Mutations in a minibinder against an Acetobacterium FeS cluster biogenesis protein

The target is an FeS cluster biogenesis domain-containing protein from Acetobacterium, possibly a single domain of it, and the binder is a 66-residue miniprotein.

Target sequence: MDQSYGIKIDQTVLDYMKGKGKDVLTLDIILTGGGCCPTMEISEIEFRKPEKPDLYDVYEQNDTTLYISKEAKVITPTLHFILKNNFIGSTVEAEGLSVKKQYSEW

Starting binder sequence: GLVVASEPNTTYVFLRTRNGYYLIAKAITDGDRTRYFYRYPGESRFREVSMEELKRLVRRRAEELQ

The two are predicted to dock like this:
Amino acid sequence: MDQSYGIKIDQTVLDYMKGKGKDVLTLDIILTGGGCCPTMEISEIEFRKPEKPDLYDVYEQNDTTLYISKEAKVITPTLHFILKNNFIGSTVEAEGLSVKKQYSEW
Amino acid sequence: GLVVASEPNTTYVFLRTRNGYYLIAKAITDGDRTRYFYRYPGESRFREVSMEELKRLVRRRAEELQ
Repeated sequence: MDQSYGIKIDQTVLDYMKGKGKDVLTLDIILTGGGCCPTMEISEIEFRKPEKPDLYDVYEQNDTTLYISKEAKVITPTLHFILKNNFIGSTVEAEGLSVKKQYSEW
Repeated sequence: GLVVASEPNTTYVFLRTRNGYYLIAKAITDGDRTRYFYRYPGESRFREVSMEELKRLVRRRAEELQ
């Protein structure tokens, strides 16, 4: 296996997951679409083992099991998991992915 | 459930359903001011709302899927 990136998980993410009793992190790449609008690529993070593990590369780090979608295109030396606060609460996000967003008139 | 995606000045909130991911809310920051927008079911346009109203609307919609 040719792995060209490292994985970094911020302590705030680890603390957040521990507070919820979770030790699995699954990263998927999702294409969203809406009516007349072009697609938007986003990452989706869930704290559970995926139904189809064969679609993922599996890593163990910081007492955490990570399932990274084989479709993820990591463009930085390190795939970095960060806890962000926003108006709906705290969310875990991944930085270092190739993200393509296409917008047209609404 | 809810799925959040971020850009430098925009936070997007998607509703994850059996039929796909629907953009239902966004928060757009311009300088030191943030404006909040919600798209009601069946509507094609976003309406500007307060932060507190957006939090209520998004949470209620997510709960309806549970």

The site spans target strands bearing hydrophobic Ile30, Met40 and Ile42 and acidic Glu44, Glu46 and Glu93, together with loops carrying Gly33, Phe87, Ile88 and Trp106. The binder meets it with a four-stranded sheet and a helix. All structures and binding outcomes described here are computational predictions, not measurements. Each variant is built on the best design so far and compared with it.

1. Val3Lys with Ser6Arg lowers predicted affinity. In the starting binder's first strand, Val3 rests against target Glu44 and Ser6 hydrogen-bonds to target Glu93. Positive charges might seem suited to these acidic partners, but the variant cannot be placed reliably on the target. One or both long side chains may fit poorly here.

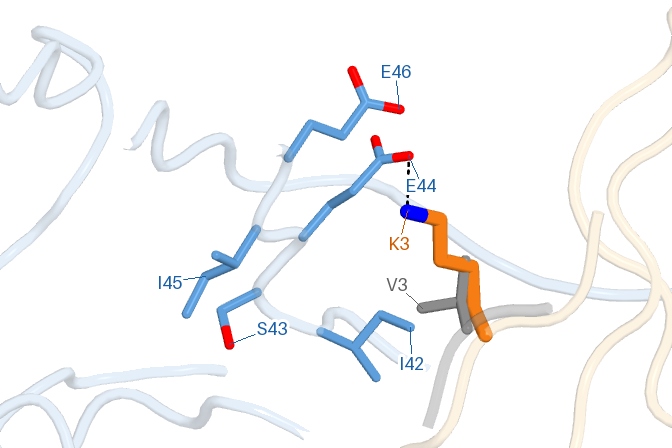
Val3Lys beside target Ile42, Glu44 and Glu46, with the old side chain gray, the new one orange and target residues blue. In every panel, a dashed line is a polar contact in that particular model; the text follows the consensus of the predictions, so the two can differ.

2. Ser6Ala alone gives a predicted loss. Alanine lacks the hydroxyl that bonds to target Glu93, and the binding arrangement becomes uncertain. Since little else changes chemically, this hydrogen bond probably helps to anchor the first strand.

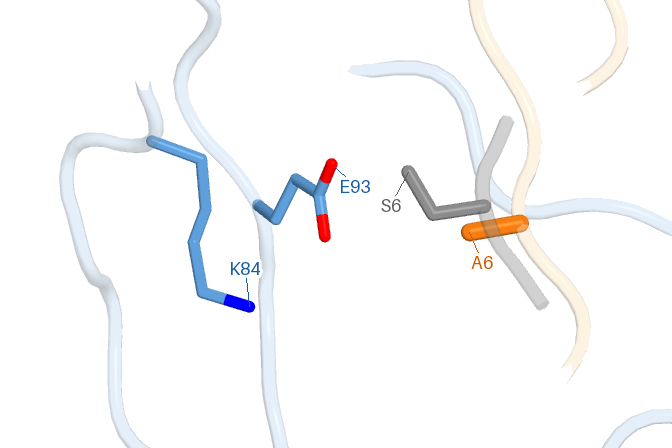
Ser6Ala with target Lys84 and Glu93.

3. Ser6Asn, Arg16Asn and Tyr21Val together leave predicted affinity about level. The binder's Asn6 preserves the bond to target Glu93. In the second strand, Asn16 replaces salt bridges to target Glu44 and Glu46 with a hydrogen bond to Glu44. In the third, Val21 loses tyrosine's bond to Glu44 but still lies against target Ile30 and Thr32, adding Leu31 and a backbone bond to Gly33. Gains and losses may cancel, and the starting design is retained.

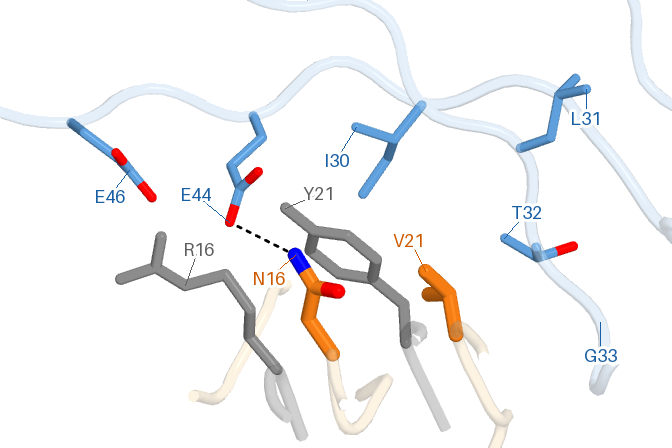
Tyr21Val and Arg16Asn near target Ile30, Thr32, Gly33, Glu44 and Glu46.

4. With Lys26Phe and Ala27Met, predicted affinity falls. Both lie in the binder's third strand, where Lys26 grazes target Trp106 and Ala27 sits against target Phe87. No dependable complex is obtained. Methionine may crowd Phe87, although either mutation could be responsible.

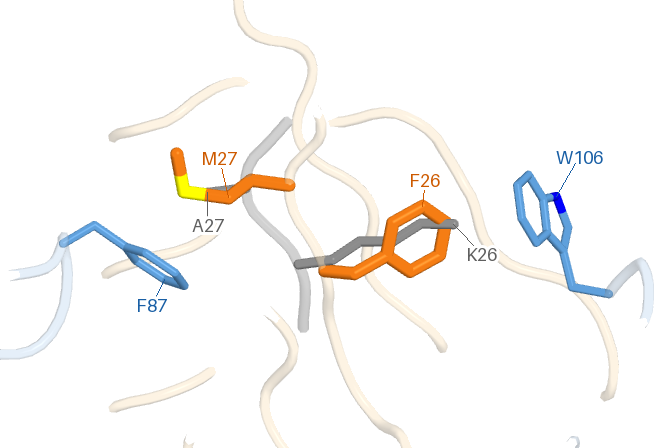
Lys26Phe and Ala27Met with target Phe87 and Trp106.

5. Combining Ser6Ala, Ala27Lys and Arg39Gly brings a predicted loss. The binder gives up the hydroxyl facing target Glu93, the small side chain beside target Phe87 and a fourth-strand arginine that brushes target Trp106. Its placement is uncertain. Ser6Ala is unfavorable by itself, so little can be inferred about the other two.

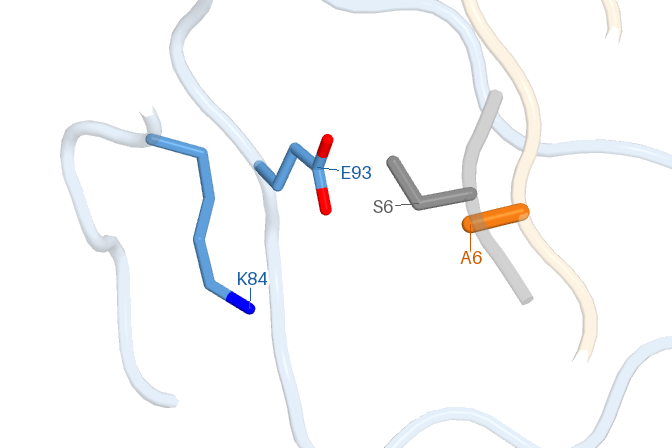
Ser6Ala beside target Lys84 and Glu93.

6. Arg59Asn makes no appreciable difference to predicted affinity. Arg59, in the binder's helix, has no persistent target partner, and asparagine only just reaches target Ile88. Binder Lys55 meanwhile loses contact with target Phe87. A short polar group apparently offers little to this hydrophobic loop, and the mutation is not kept.

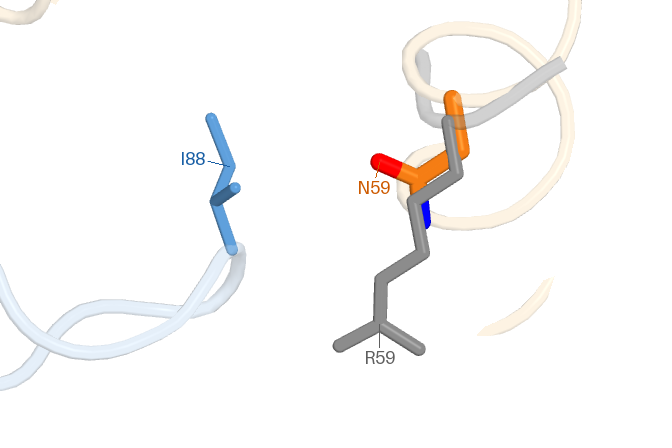
Arg59Asn and target Ile88.

7. Ala5His with Ser44Lys produces a large predicted gain. In the binder's first strand, Ala5 touches only target Ile42, whereas the histidine ring covers Met40 as well. Lys44, in a binder loop, makes only glancing contact with target Glu105. Elsewhere, binder Ser6 adds a backbone bond to target Glu93 and binder Arg59 bonds to the target's Ile88 backbone, while binder Phe46 leaves target Trp106. Fuller coverage of the hydrophobic patch is a plausible cause, though neither mutation is tested alone. Both are carried forward.

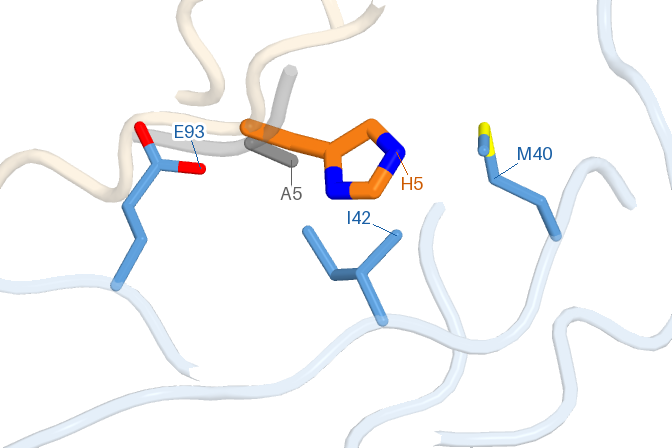
Ala5His with target Met40, Ile42 and Glu93.

8. Predicted affinity is lower with Val3Thr, Asn19His and Lys55Asp. The binder's Thr3 adds a hydrogen bond to target Glu44, but His19, in a loop, loses asparagine's faint contact with target Gly34. In the helix, Lys55 lies against target Phe87, whereas Asp55 scarcely reaches Phe87 or Ile88. A short, charged side chain may be a poor cover for this nonpolar loop. All three mutations are discarded.

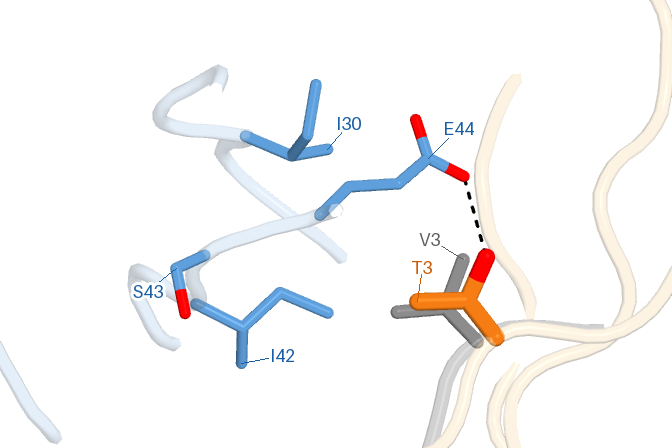
Val3Thr among target Ile30, Ile42, Ser43 and Glu44.

9. Ala25Asp and Arg45Leu cause a large predicted loss. In the binder's third strand, Ala25 has only marginal contact with target Phe87, and aspartate presses a carboxylate against that ring. Binder loop position 45 has no lasting target contact in either form, and binder Arg59 loses its bond to the target's Ile88 backbone. The cost may come from burying a charge, although an effect of Leu45 on the binder's fold cannot be excluded.

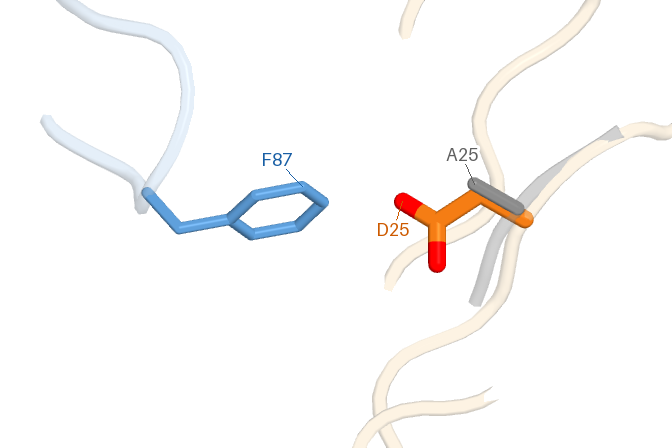
Ala25Asp next to target Phe87.

10. Predicted affinity rises with Lys55Gln, Arg59Phe and Leu65Ala, all in the binder's helix. Gln55 keeps the contact with target Phe87 and adds a hydrogen bond to its backbone. Phe59 exchanges arginine's backbone bond for nonpolar contact with target Ile88, while position 65 remains away from the target. The first two appear to suit a loop with hydrophobic side chains and an accessible backbone, though their shares cannot be separated. This variant becomes the best design so far.

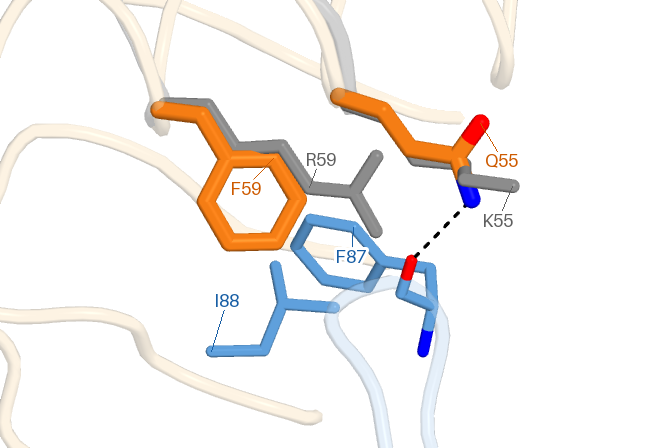
Lys55Gln and Arg59Phe with target Phe87 and Ile88.

11. The combination of Tyr21Phe, Tyr22Ile and Val58Gly lowers predicted affinity sharply. Binder Phe21 retains tyrosine's packing but not its hydrogen bond to target Glu44, and Ile22 remains marginal beside the target's Gly33. Gly58 removes a helix contact with target Ile88, and binder Gln55 disengages from target Phe87. Variant 3 tolerates losing the same Glu44 bond, so suspicion falls more on glycine, which also tends to destabilize helices.

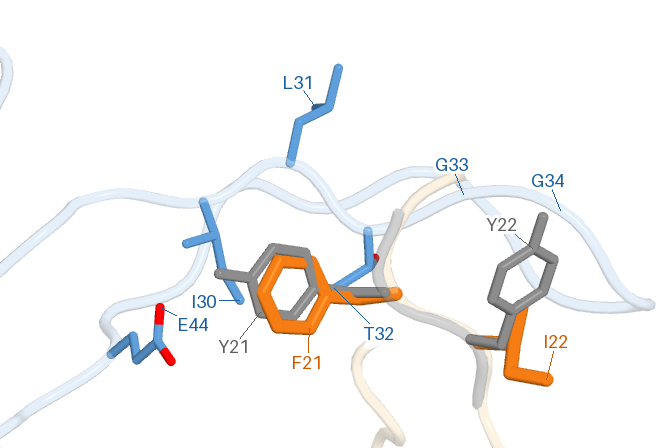
Tyr21Phe and Tyr22Ile near target Ile30, Thr32, Gly33, Gly34 and Glu44.

12. A large predicted loss follows Val4Lys with Phe59Met. Val4, in the binder's first strand, contacts target Ile88 and Thr91, and Phe59 meets Ile88 from the helix. The variant has no well-defined binding mode. Methionine remains hydrophobic, so the charge placed beside Ile88 by lysine is the likelier, though unproven, cause.

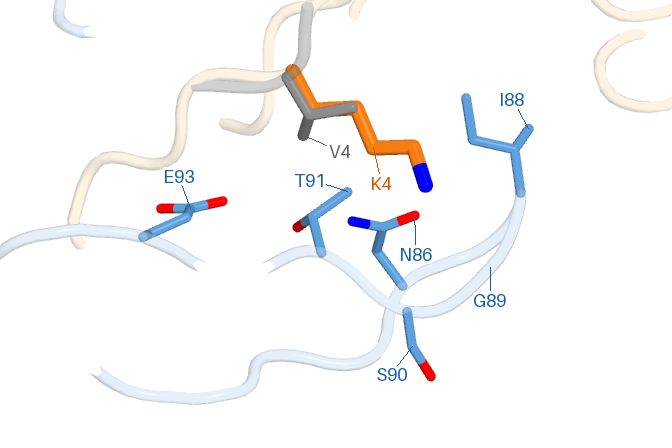
Val4Lys with target Asn86, Ile88, Thr91 and Glu93.

13. Phe14Tyr and Leu54Phe leave predicted affinity much lower. Phe14, in the binder's second strand, lies on target Thr32, Met40 and Ile42, while Leu54 in the helix abuts target Phe87. The modelled complex is too uncertain to assign new contacts. A hydroxyl in the largely nonpolar patch, a bulky ring crowding Phe87, or both could account for this.

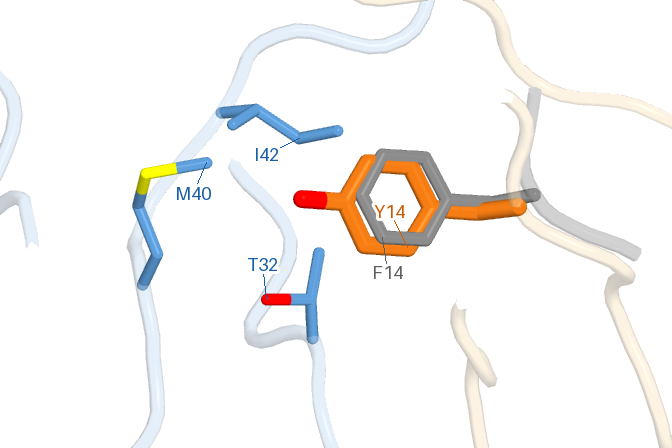
Phe14Tyr with target Thr32, Met40 and Ile42.

14. Predicted affinity is essentially unchanged by Tyr22Phe. The tyrosine, in the binder's third strand, skims target Gly33 and Gly34, and phenylalanine settles more closely against them. The hydroxyl seems dispensable, but the closer fit brings no evident benefit, so Tyr22 stays.

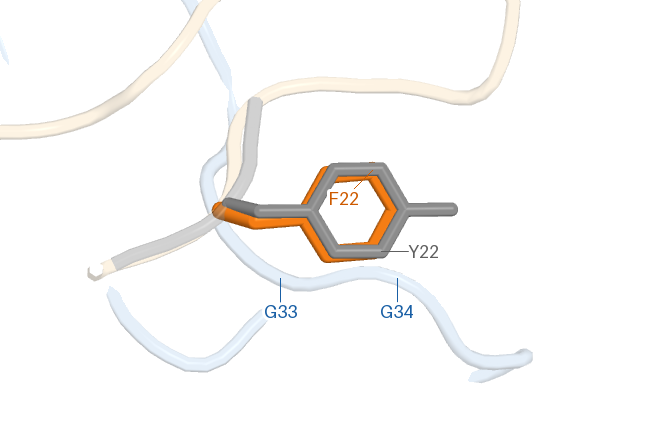
Tyr22Phe beside target Gly33 and Gly34.

15. With Tyr21Ser and Ala27Lys, predicted affinity falls steeply. The binder's Ser21 keeps none of tyrosine's contacts with target Ile30, Thr32, Gly33 and Glu44. Lys27 still touches target Phe87, but the binder sits differently on the target. Serine may be too small and polar to hold a surface that valine still covers in variant 3. Lysine may also contribute, since every variant that enlarges Ala27 fares worse, albeit always alongside other mutations.

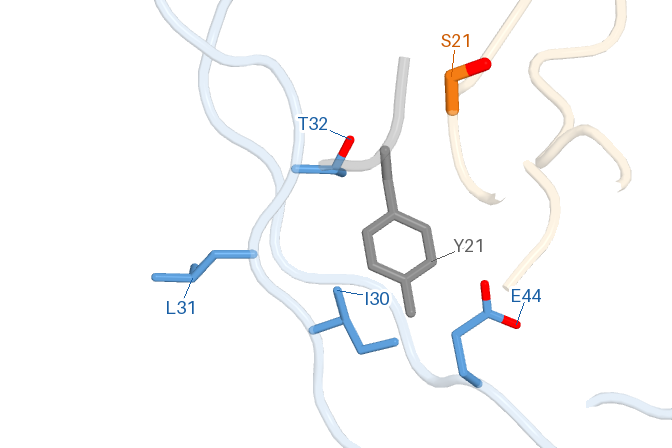
Tyr21Ser with target Ile30, Leu31, Thr32 and Glu44.

16. Leu54Ala yields a predicted gain and is kept. This helix position of the binder contacts target Phe87 both before and after, so the contacts alone do not explain the result. A smaller side chain may let the ring settle more comfortably, which would agree with the loss in variant 13, where the position is enlarged.

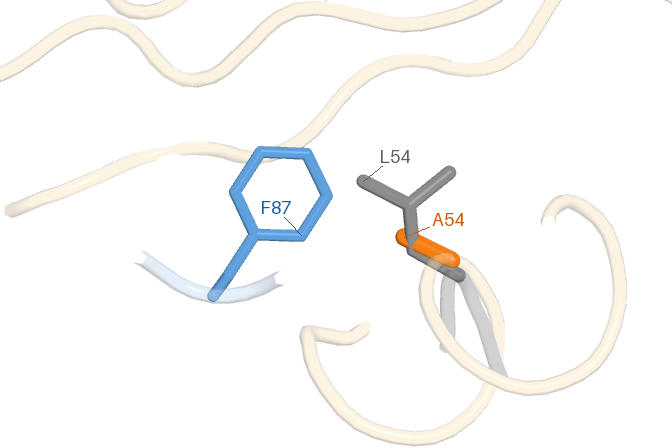
Leu54Ala against target Phe87.

The best design overall is variant 16, which carries Ala5His, Ser44Lys, Leu54Ala, Lys55Gln, Arg59Phe and Leu65Ala. Its interface is modelled with confidence, and its predicted affinity is much higher than that of the starting design.

Final binder sequence: GLVVHSEPNTTYVFLRTRNGYYLIAKAITDGDRTRYFYRYPGEKRFREVSMEEAQRLVFRRAEEAQ

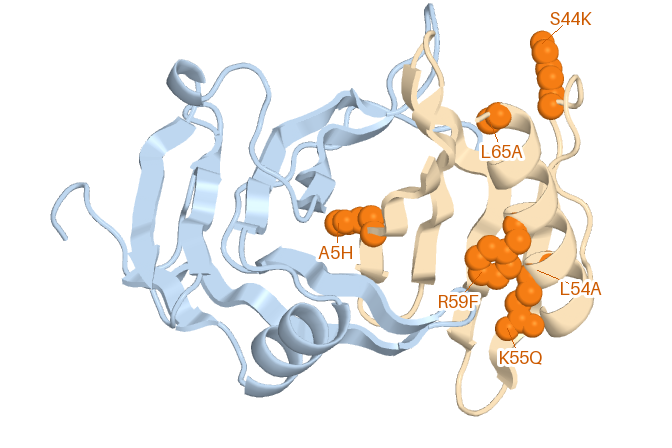
The final complex, with the target pale blue, the binder pale orange and side chains that differ from the start as orange spheres.

The predictions favor a binder that encloses the target's Phe87 and Ile88 without crowding them. This means small side chains at binder positions 27 and 54, glutamine at 55 to bond with the loop backbone, and hydrophobic residues at 4, 58 and 59. Across the target's strands, they favor rings such as binder His5 and Phe14 over the Met40 and Ile42 patch, and tyrosine or another side chain able to cover Ile30 and Thr32 at position 21. Binder position 6 needs a compact hydrogen-bonding partner for target Glu93, such as serine or asparagine. The final binder also pairs Arg16 with target Glu44 and Glu46, though that pairing appears replaceable, pairs Glu7 with target Lys101, and gathers Tyr12, Leu23, Lys26 and Phe46 around target Trp106.

The predictions argue against removing the bond to Glu93, adding charge or bulk to the binder's sheet beside Phe87 and Ile88, enlarging position 54, and placing serine at 21 or glycine at 58. Apart from the effects of Ser6Ala and Leu54Ala, these preferences are inferred mostly from mutations made in combination.